# Reshaping a nanobody's interface with lipid A deacylase

The target is lipid A deacylase from Pseudacidovorax, or possibly one domain of it: MDNRSRQGAGRHLKRRIAPLAFAAAAVLASAHAAAQEQVDEGRRFYVEGGSSVLHTQSTDSLTAGVMLPSQLFPSVPRQAGPLTLYWDLWASHWQAPRPDGSSAGYSQIGATAMWRHLLGEPGTPWFVELGLGGTVMDRLYETPRDRFSTAFQFTEVLGVGYRFGERQAYELSLRLQHFSNAGIKEPNPGANFVKLRFSMAW

The starting binder is a 116-residue nanobody: EVQLVESGGGLVQAGGSLRLFCAASGFTSGFFSMAWLRQAPGKRREWVALIFPLGATVYADSVKDRFTISRDNAKNTVSLQMNSLKPEDTAIYFCARILPGDKALWGQGTQVTVSS

Backbone model:
């Protein structure tokens, strides 16, 4: 069984981001568990937008979602070292060119488990986070350059963000998000986005 | 170091039913998406069914409305109920756990043979 993803020159260099980020976060989590534990802060909602990068067909996305306390699904660990779990449930719209040159929209829903670590001393506004999730689109993404073979796509997220406002009610984060079907069916070109998220306590 | 073990395969008459089971190692399997795939003689492995951590399911068109994937996170198992079986369902069935980085962990497979 070939467990290696398809390799292109740009894809090769950039395809290591998500697995390495998860490994690094896990090591950091192990080292800082007790001193950095973040109290679960309840619900937030957000909007985020972004565009494809890293050899993905030019595609824009707009996403709205809710961030929910980790205790809703107790079979998944709330804490991994200094990382605190939250659930991210969302819906997204993608806009991309079709093979015939016209434009098409795609609707997507997803759920992502996110683990967050605050950077530095207590009270610092900076954080990093990583996530894993699953998604379904309303139809197969198809562009001149790339085509998905499945409506389901798995997703991985790496983000860095900043909390501000009274009681840190607002957040702004820069995110890298990867989609692929993990080779379950070919073609599996994947898609990569850079996104900016604004969230607000609810 | 096998982490997925399929069982429940066998010989069944067309129109019959069969239930496959996949025992997954580790209690974190509930965090991962799980899938069933199959490979018929002389053909490529093809996806059959997928279940997300929160329970949503997706099916290949060829098995939709006949097969049902389900999971029991307490027992760390995934199952595939196959009804109204046809000879073209004859294949080795594999369980898969979806991993980060465009990877999947596969089991060894269990044979299903549907006789006419």
């Amino acid at each position: 069984m070939d467990n290696r993803s398809r390799q292109g020159a740009g894809r090769h260099l950039k395809r290591r981001i998500a697995p390495l980020a998860f490994a690094a976060a896990a090591v950091l989590a192990s080292a800082h568990a007790a001193a950095q534990e973040q109290v679960d802060e309840g619900r937030r909602f957000y909007v985020e937008g972004g565009s494809s990068v890293l050899h993905t067909q030019s595609t824009d996305s707009l996403t709205a979602g809710v961030m929910l306390p980790s205790q809703l699904f107790p079979s998944v660990p709330r804490q991994a070292g200094p990382l605190t779990l939250y659930w991210d449930l969302w819906a997204s719209h993608w806009q991309a060119p079709r093979p015939d040159g016209s434009s098409a929209g795609y609707s997507q829903i997803g759920a992502t488990a996110m683990w967050r670590h605050l950077l530095g001393e207590p009270g610092t506004p900076w954080f990093v986070e990583l996530g894993l999730g699953g998604t379904v689109m309303d139809r197969l993404y198809e562009t001149p350059r790339d085509r998905f073979s499945t409506a389901f796509q798995f997703t991985e997220v790496l983000g860095v963000g900043y909390r501000f406002g009274e009681r840190q009610a607002y957040e702004l984060s820069l995110r890298l998000q990867h989609f692929s079907n993990a080779g379950i069916k070919e073609p599996n070109p994947g898609a990569n986005f850079v996104k900016l998220r604004f969230s607000m306590a609810w | 170091e096998v982490q997925l073990v399929e069982s429940g395969g066998g010989l069944v008459q067309a129109g019959g039913s069969l239930r496959l089971f996949c025992a997954a190692s580790g209690f974190t399997s509930g965090f991962f998406s799980m899938a069933w795939l199959r490979q018929a003689p002389g053909k490529r492995r093809e996806w059959v069914a997928l279940i997300f951590p929160l329970g949503a399911t997706v099916y290949a068109d060829s098995v939709k409305d006949r097969f049902t994937i389900s999971r029991d996170n307490a027992k760390n198992t995934v199952s595939l109920q196959m009804n109204s079986l046809k000879p073209e369902d004859t294949a080795i069935y594999f369980c898969a756990r979806i991993l980060p980085g465009d990877k999947a962990l596969w089991g060894q497979g269990t044979q299903v043979t549907v006789s006419s």

The site lies largely on the target's strands, where Trp87, Trp115, Leu132, Val136, Phe152 and Phe154 form a hydrophobic surface, extended by Ile184 in a loop. Target Glu156, His178 and Ser180 add a polar patch. The nanobody engages this site with all three CDR loops and part of its framework.

All structures and binding changes here are computed predictions, unconfirmed by measurement. Numbering runs sequentially along each chain rather than following an antibody scheme. Each mutant is built on the best design so far, called the reference.

## L54V and L99E

Relative to the starting design, L54V with L99E makes the nanobody a better predicted binder. In CDR2, Leu54 rests against target Phe73 and Trp87, while the shorter valine meets Trp87 and Ala111. In CDR3, Leu99 has no steady partner, and glutamate only grazes target Glu156.

The pose also shifts, bringing binder Pro53 against target Trp87. A better-seated CDR2 may explain the gain, but neither substitution can be credited alone. Both carry forward.

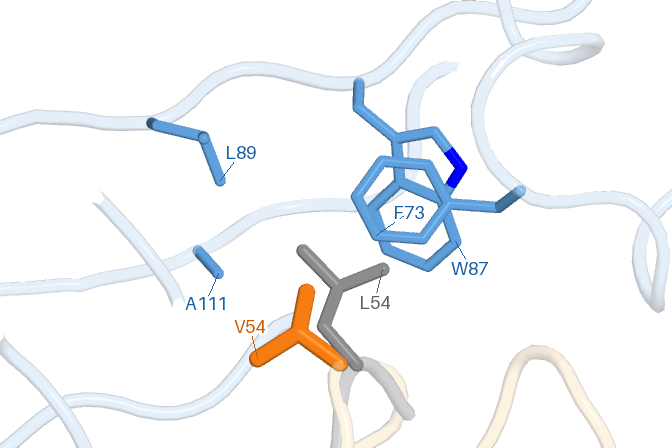
L54V near target Phe73, Trp87 and Ala111, with the old binder laid onto the new pose, the old side chain gray, the new one orange and target residues blue. In every panel, a dashed line is a polar contact in that particular model; some don't hold up in repeat predictions, and the text doesn't count them.

## I98P

I98P versus the reference: the predicted advantage goes to the mutant. This CDR3 isoleucine contacts target Phe154 and Ala182, and proline keeps only Phe154. Binder Gly101 also loses its backbone hydrogen bond to target Glu156. Lost contacts don't explain an improvement, though proline's restricted backbone may hold the loop in a useful shape. Pro98 joins the reference.

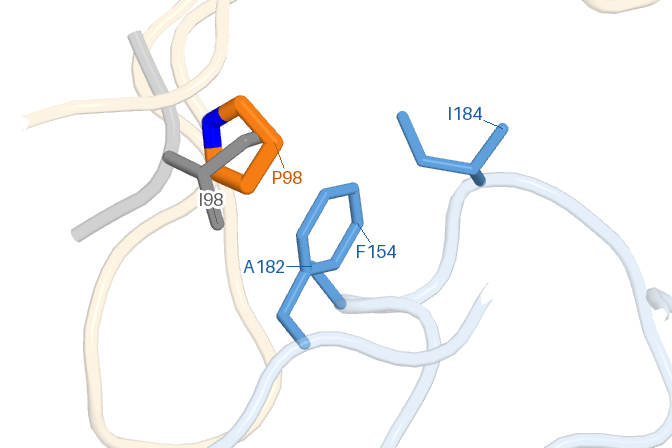
I98P beside target Phe154, Ala182 and Ile184.

## P100L

Given P100L, the nanobody is expected to bind far worse. Pro100 in CDR3 lies against target Leu132 and Glu156, but the leucine mutant cannot be placed reliably on the target. Leucine is also nonpolar, so proline's compact shape or backbone constraint may be what matters. Pro100 stays.

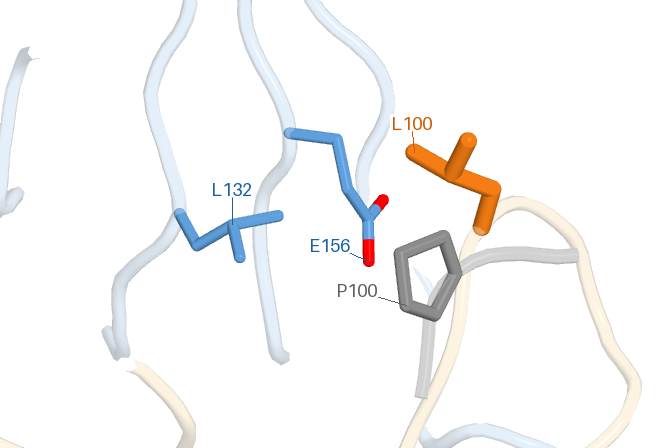
P100L with target Leu132 and Glu156.

## L50V and V54G

In predicted binding, the mutant carrying L50V and V54G is severely impaired. Valine at CDR2 position 50 keeps leucine's partners, target Phe152 and Phe154. Gly54, however, gives up target Trp87 and Ala111 and merely brushes Phe73.

Binder Phe52 and Val58 gain contact with target Phe152, while binder Pro100 loses target Leu132. Removing the side chain at 54 plausibly costs useful packing, although L50V may contribute. Neither is kept.

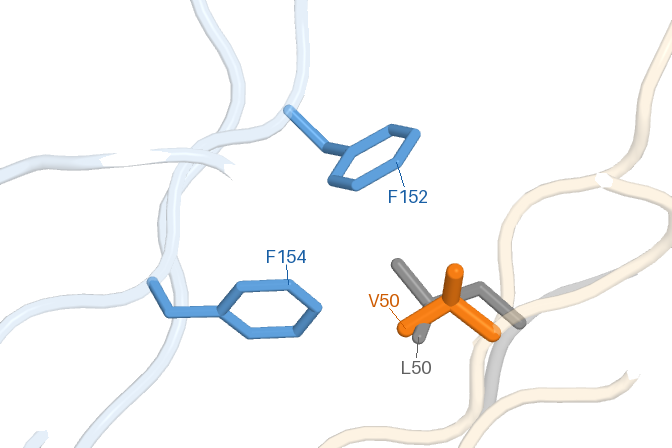
L50V next to target Phe152 and Phe154.

## P98F

The P98F mutant is predicted to show much weaker binding than the reference. Pro98 sits against target Phe154, and with phenylalanine no dependable binding mode emerges. Isoleucine and proline both fit here, suggesting that an aromatic ring is too bulky. The reference keeps proline.

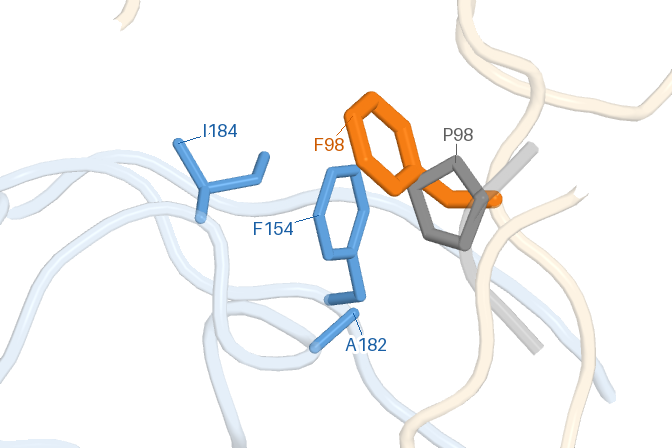
P98F with target Phe154, Ala182 and Ile184.

## L50R and K103Y

The prediction is that L50R with K103Y greatly weakens binding. Leu50 nestles against target Phe152 and Phe154, while Lys103 in CDR3 only skims target Ala182. The mutant's placement is uncertain. Putting arginine's charge into hydrophobic packing seems the likelier problem, but the tyrosine's effect cannot be separated. Both are dropped.

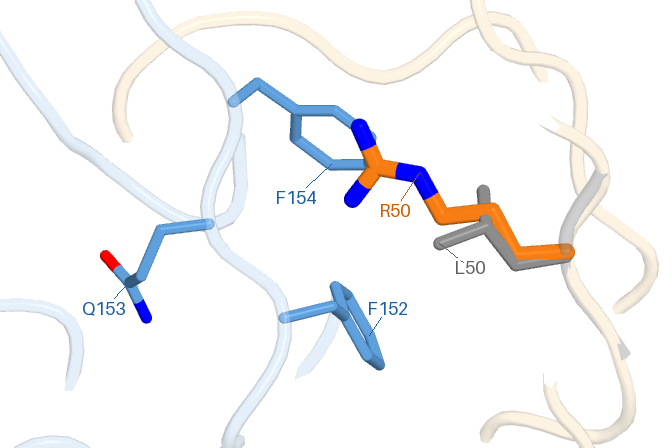
L50R laid onto the earlier pose, near target Phe152, Gln153 and Phe154.

## P53A

Relative to the reference, P53A makes the nanobody a better predicted binder. Pro53 in CDR2 contacts target Phe73 and Trp87, whereas alanine retains just a light touch on Trp87. The contacts don't account for the gain. Perhaps removing the ring lets CDR2 settle more comfortably. Ala53 carries forward.

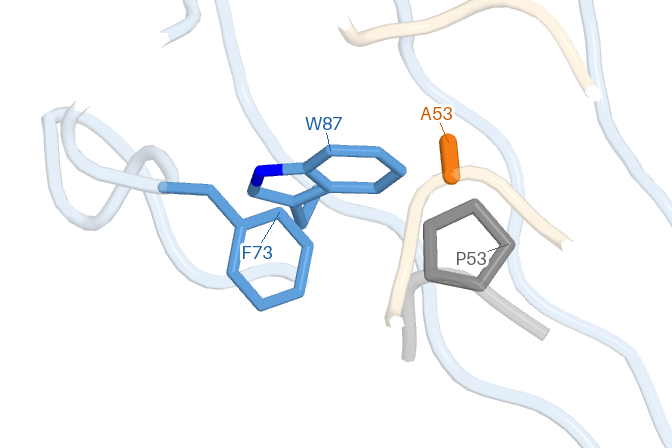
P53A beside target Phe73 and Trp87.

## P100H

P100H versus the reference: a large predicted advantage to the reference. Pro100 now rests against target Glu156, and the histidine mutant has no trustworthy bound arrangement. With both a nonpolar and a polar replacement faring badly, this part of CDR3 probably depends on proline's geometry or small size. Proline remains.

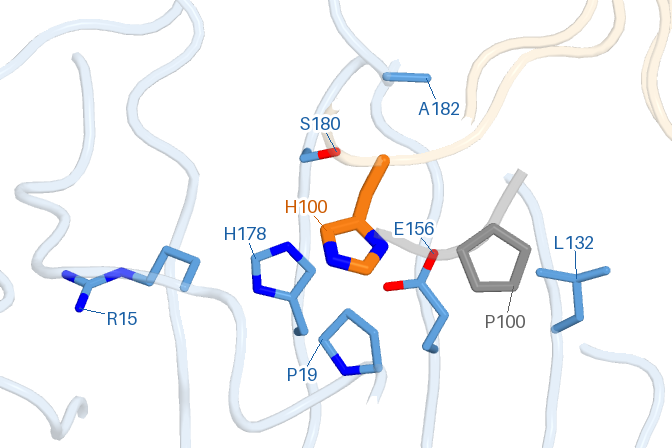
P100H laid onto the earlier pose, with target residues including Leu132, Glu156 and His178.

## F52E

With F52E, the nanobody is expected to bind much worse. Phe52 in CDR2 covers target Gly134, Val136 and Phe154, where the glycine's lack of a side chain leaves room for a flat ring. The glutamate mutant cannot be positioned with confidence. It likely loses that packing and pays to strip water from a charge on a nonpolar surface. Phe52 is retained.

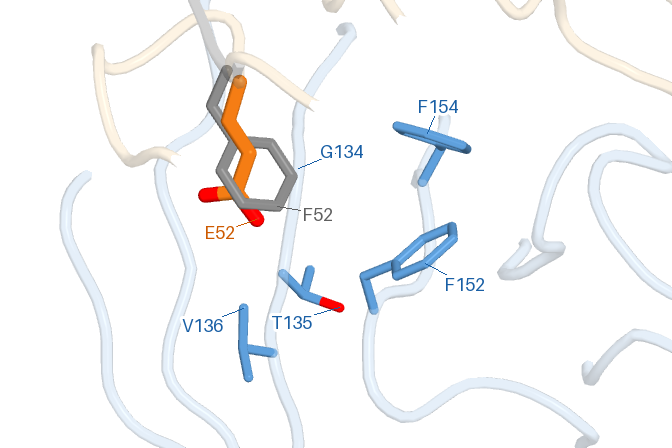
F52E laid onto the earlier pose, near target Gly134, Val136 and Phe154.

## L50F and V54D

Computed binding is badly impaired for the mutant with L50F and V54D. In the reference, Leu50 meets target Phe152 and Phe154, and Val54 meets target Trp87 and Ala111. No convincing complex emerges for the mutant. Phenylalanine may crowd the first patch, aspartate may be too polar for the second, or both. The pair is discarded.

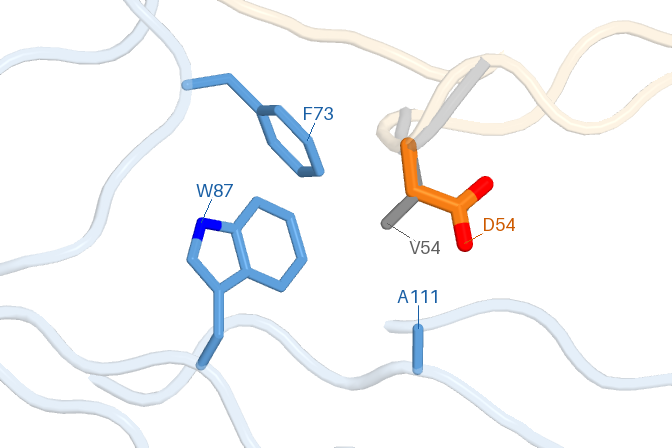
V54D laid onto the earlier pose, beside target Phe73, Trp87 and Ala111.

## G101D and K103D

The mutant with G101D and K103D is expected to bind far more weakly than the reference. These CDR3 positions make only glancing contact, Gly101 with target Glu156 and Lys103 with target Ala182, yet changing them leaves the pose unresolved. Added negative charge near the target's glutamate could be repulsive, and losing glycine could strain the loop. Neither substitution is adopted.

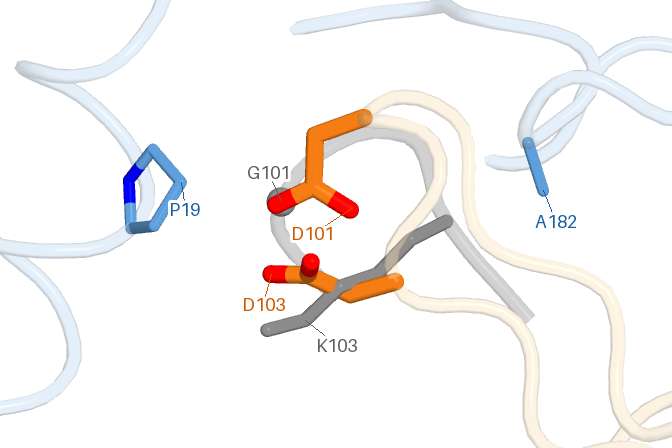
G101D and K103D laid onto the earlier pose, with target Pro19 and Ala182.

## S33Y

The prediction is that S33Y sharply weakens binding. The small Ser33 in CDR1 tucks against target Phe154, and the tyrosine mutant finds no reliable fit. Binder Leu50, Phe52 and Pro98 already surround that same ring, so there is probably little room for another large side chain. Serine stays.

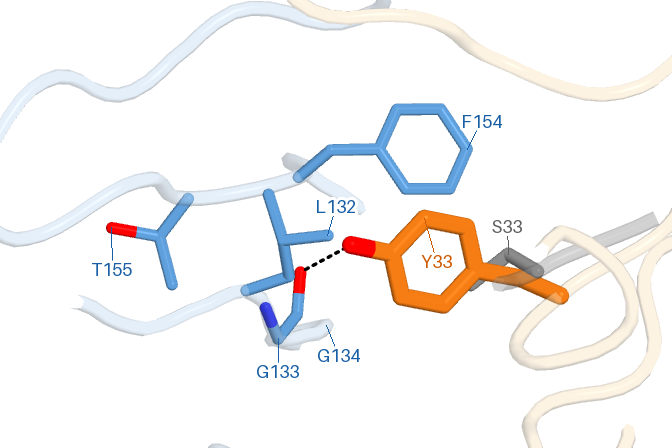
S33Y near target Leu132, Gly134 and Phe154.

## G101L

Relative to the reference, G101L makes the nanobody a far poorer predicted binder. Gly101 only brushes target Glu156, and where the leucine mutant would sit is unclear. This substitution adds no charge, so a need for glycine's size or backbone freedom is a reasonable inference, one that also fits the earlier mutant containing G101D. Glycine is kept.

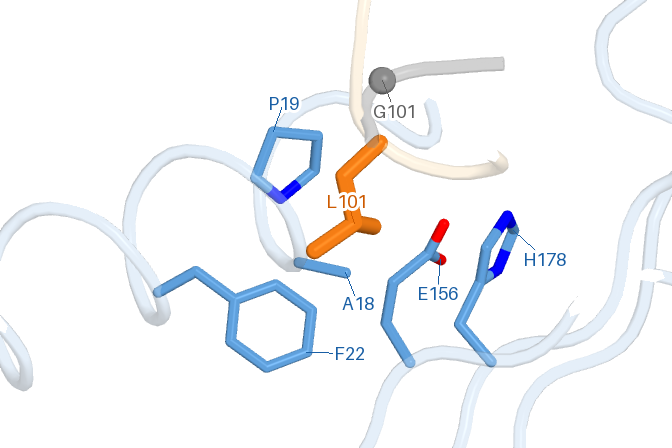
G101L laid onto the earlier pose, with target Pro19, Phe22, Glu156 and His178.

## A53E and E99D

A53E with E99D versus the reference: the prediction strongly favors the reference. Ala53 lightly contacts target Trp87, and Glu99 grazes target Glu156 and Ala182. The mutant's pose is too uncertain to interpret. A larger, charged side chain beside the tryptophan may be unfavorable, though shortening the acid at 99 could also matter. Both are set aside.

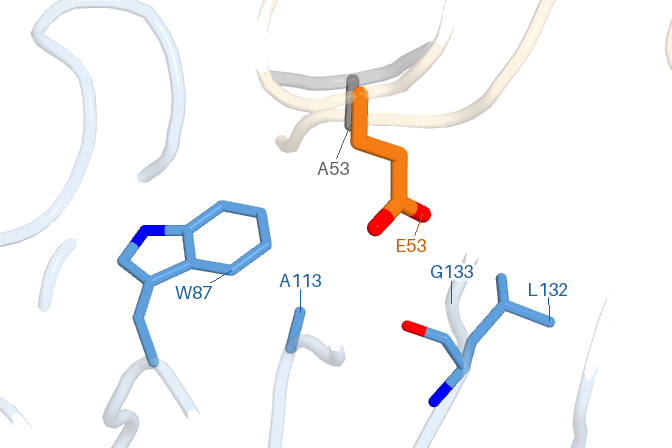
A53E laid onto the earlier pose, near target Trp87, Ala113 and Leu132.

## D102Y

Given D102Y, the nanobody is predicted to bind far worse. Asp102 in CDR3 hydrogen-bonds to target His178 and Ser180. Tyrosine lies against both but keeps only the bond to His178. The pose shifts, separating binder Phe32 from target Leu132 and binder Val54 from target Trp87.

Binder Gly101 regains its backbone bond to target Glu156, evidently without making up the loss. The short aspartate seems to satisfy this polar patch without disturbing the packing elsewhere, and it stays.

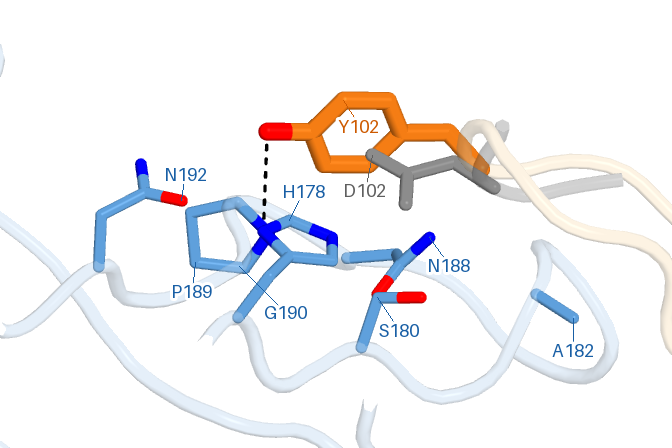
D102Y with target residues including His178, Ser180 and Asn188.

## The resulting design

The best design combines P53A, L54V, I98P and L99E. Its interface is modelled with confidence, and it is predicted to bind far better than the start.

Its sequence is: EVQLVESGGGLVQAGGSLRLFCAASGFTSGFFSMAWLRQAPGKRREWVALIFAVGATVYADSVKDRFTISRDNAKNTVSLQMNSLKPEDTAIYFCARPEPGDKALWGQGTQVTVSS

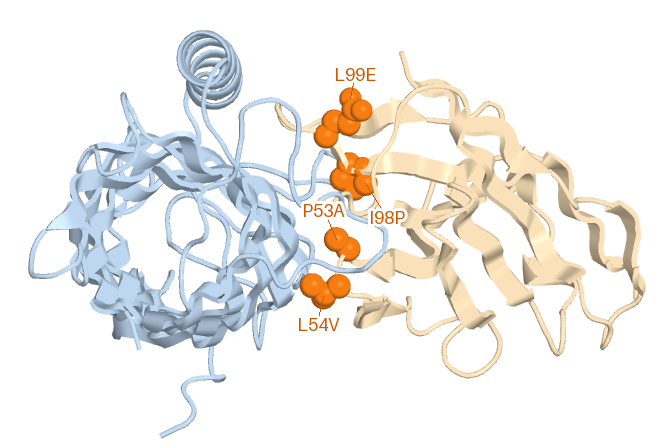
The whole final complex, with the target pale blue, the binder pale orange and side chains that differ from the start as orange spheres.

## What this target wants from a binder

The predictions favor a closely fitted hydrophobic core around target Phe152 and Phe154. The binder supplies aromatic Trp47 and Phe52, medium-sized Leu50, small Ser33 and compact Pro98. Around this core, binder Leu37 meets target Ile184, while binder Phe31 and Phe32 cover target Trp115 and Leu132. Those three positions and Trp47 are untested by substitution.

Near target Trp87, modest nonpolar side chains are favored: alanine at binder position 53 and valine at 54, though the evidence for valine comes only from paired substitutions. In CDR3, the predictions favor prolines at 98 and 100, glycine at 101, and a short hydrogen-bonding aspartate at 102 facing target His178 and Ser180.

They argue against charges on the hydrophobic surface and against bulkier residues at binder positions 33, 98 and 100 through 102. Loop shape appears to matter alongside packing, since a substitution can shed contacts here and still improve predicted binding.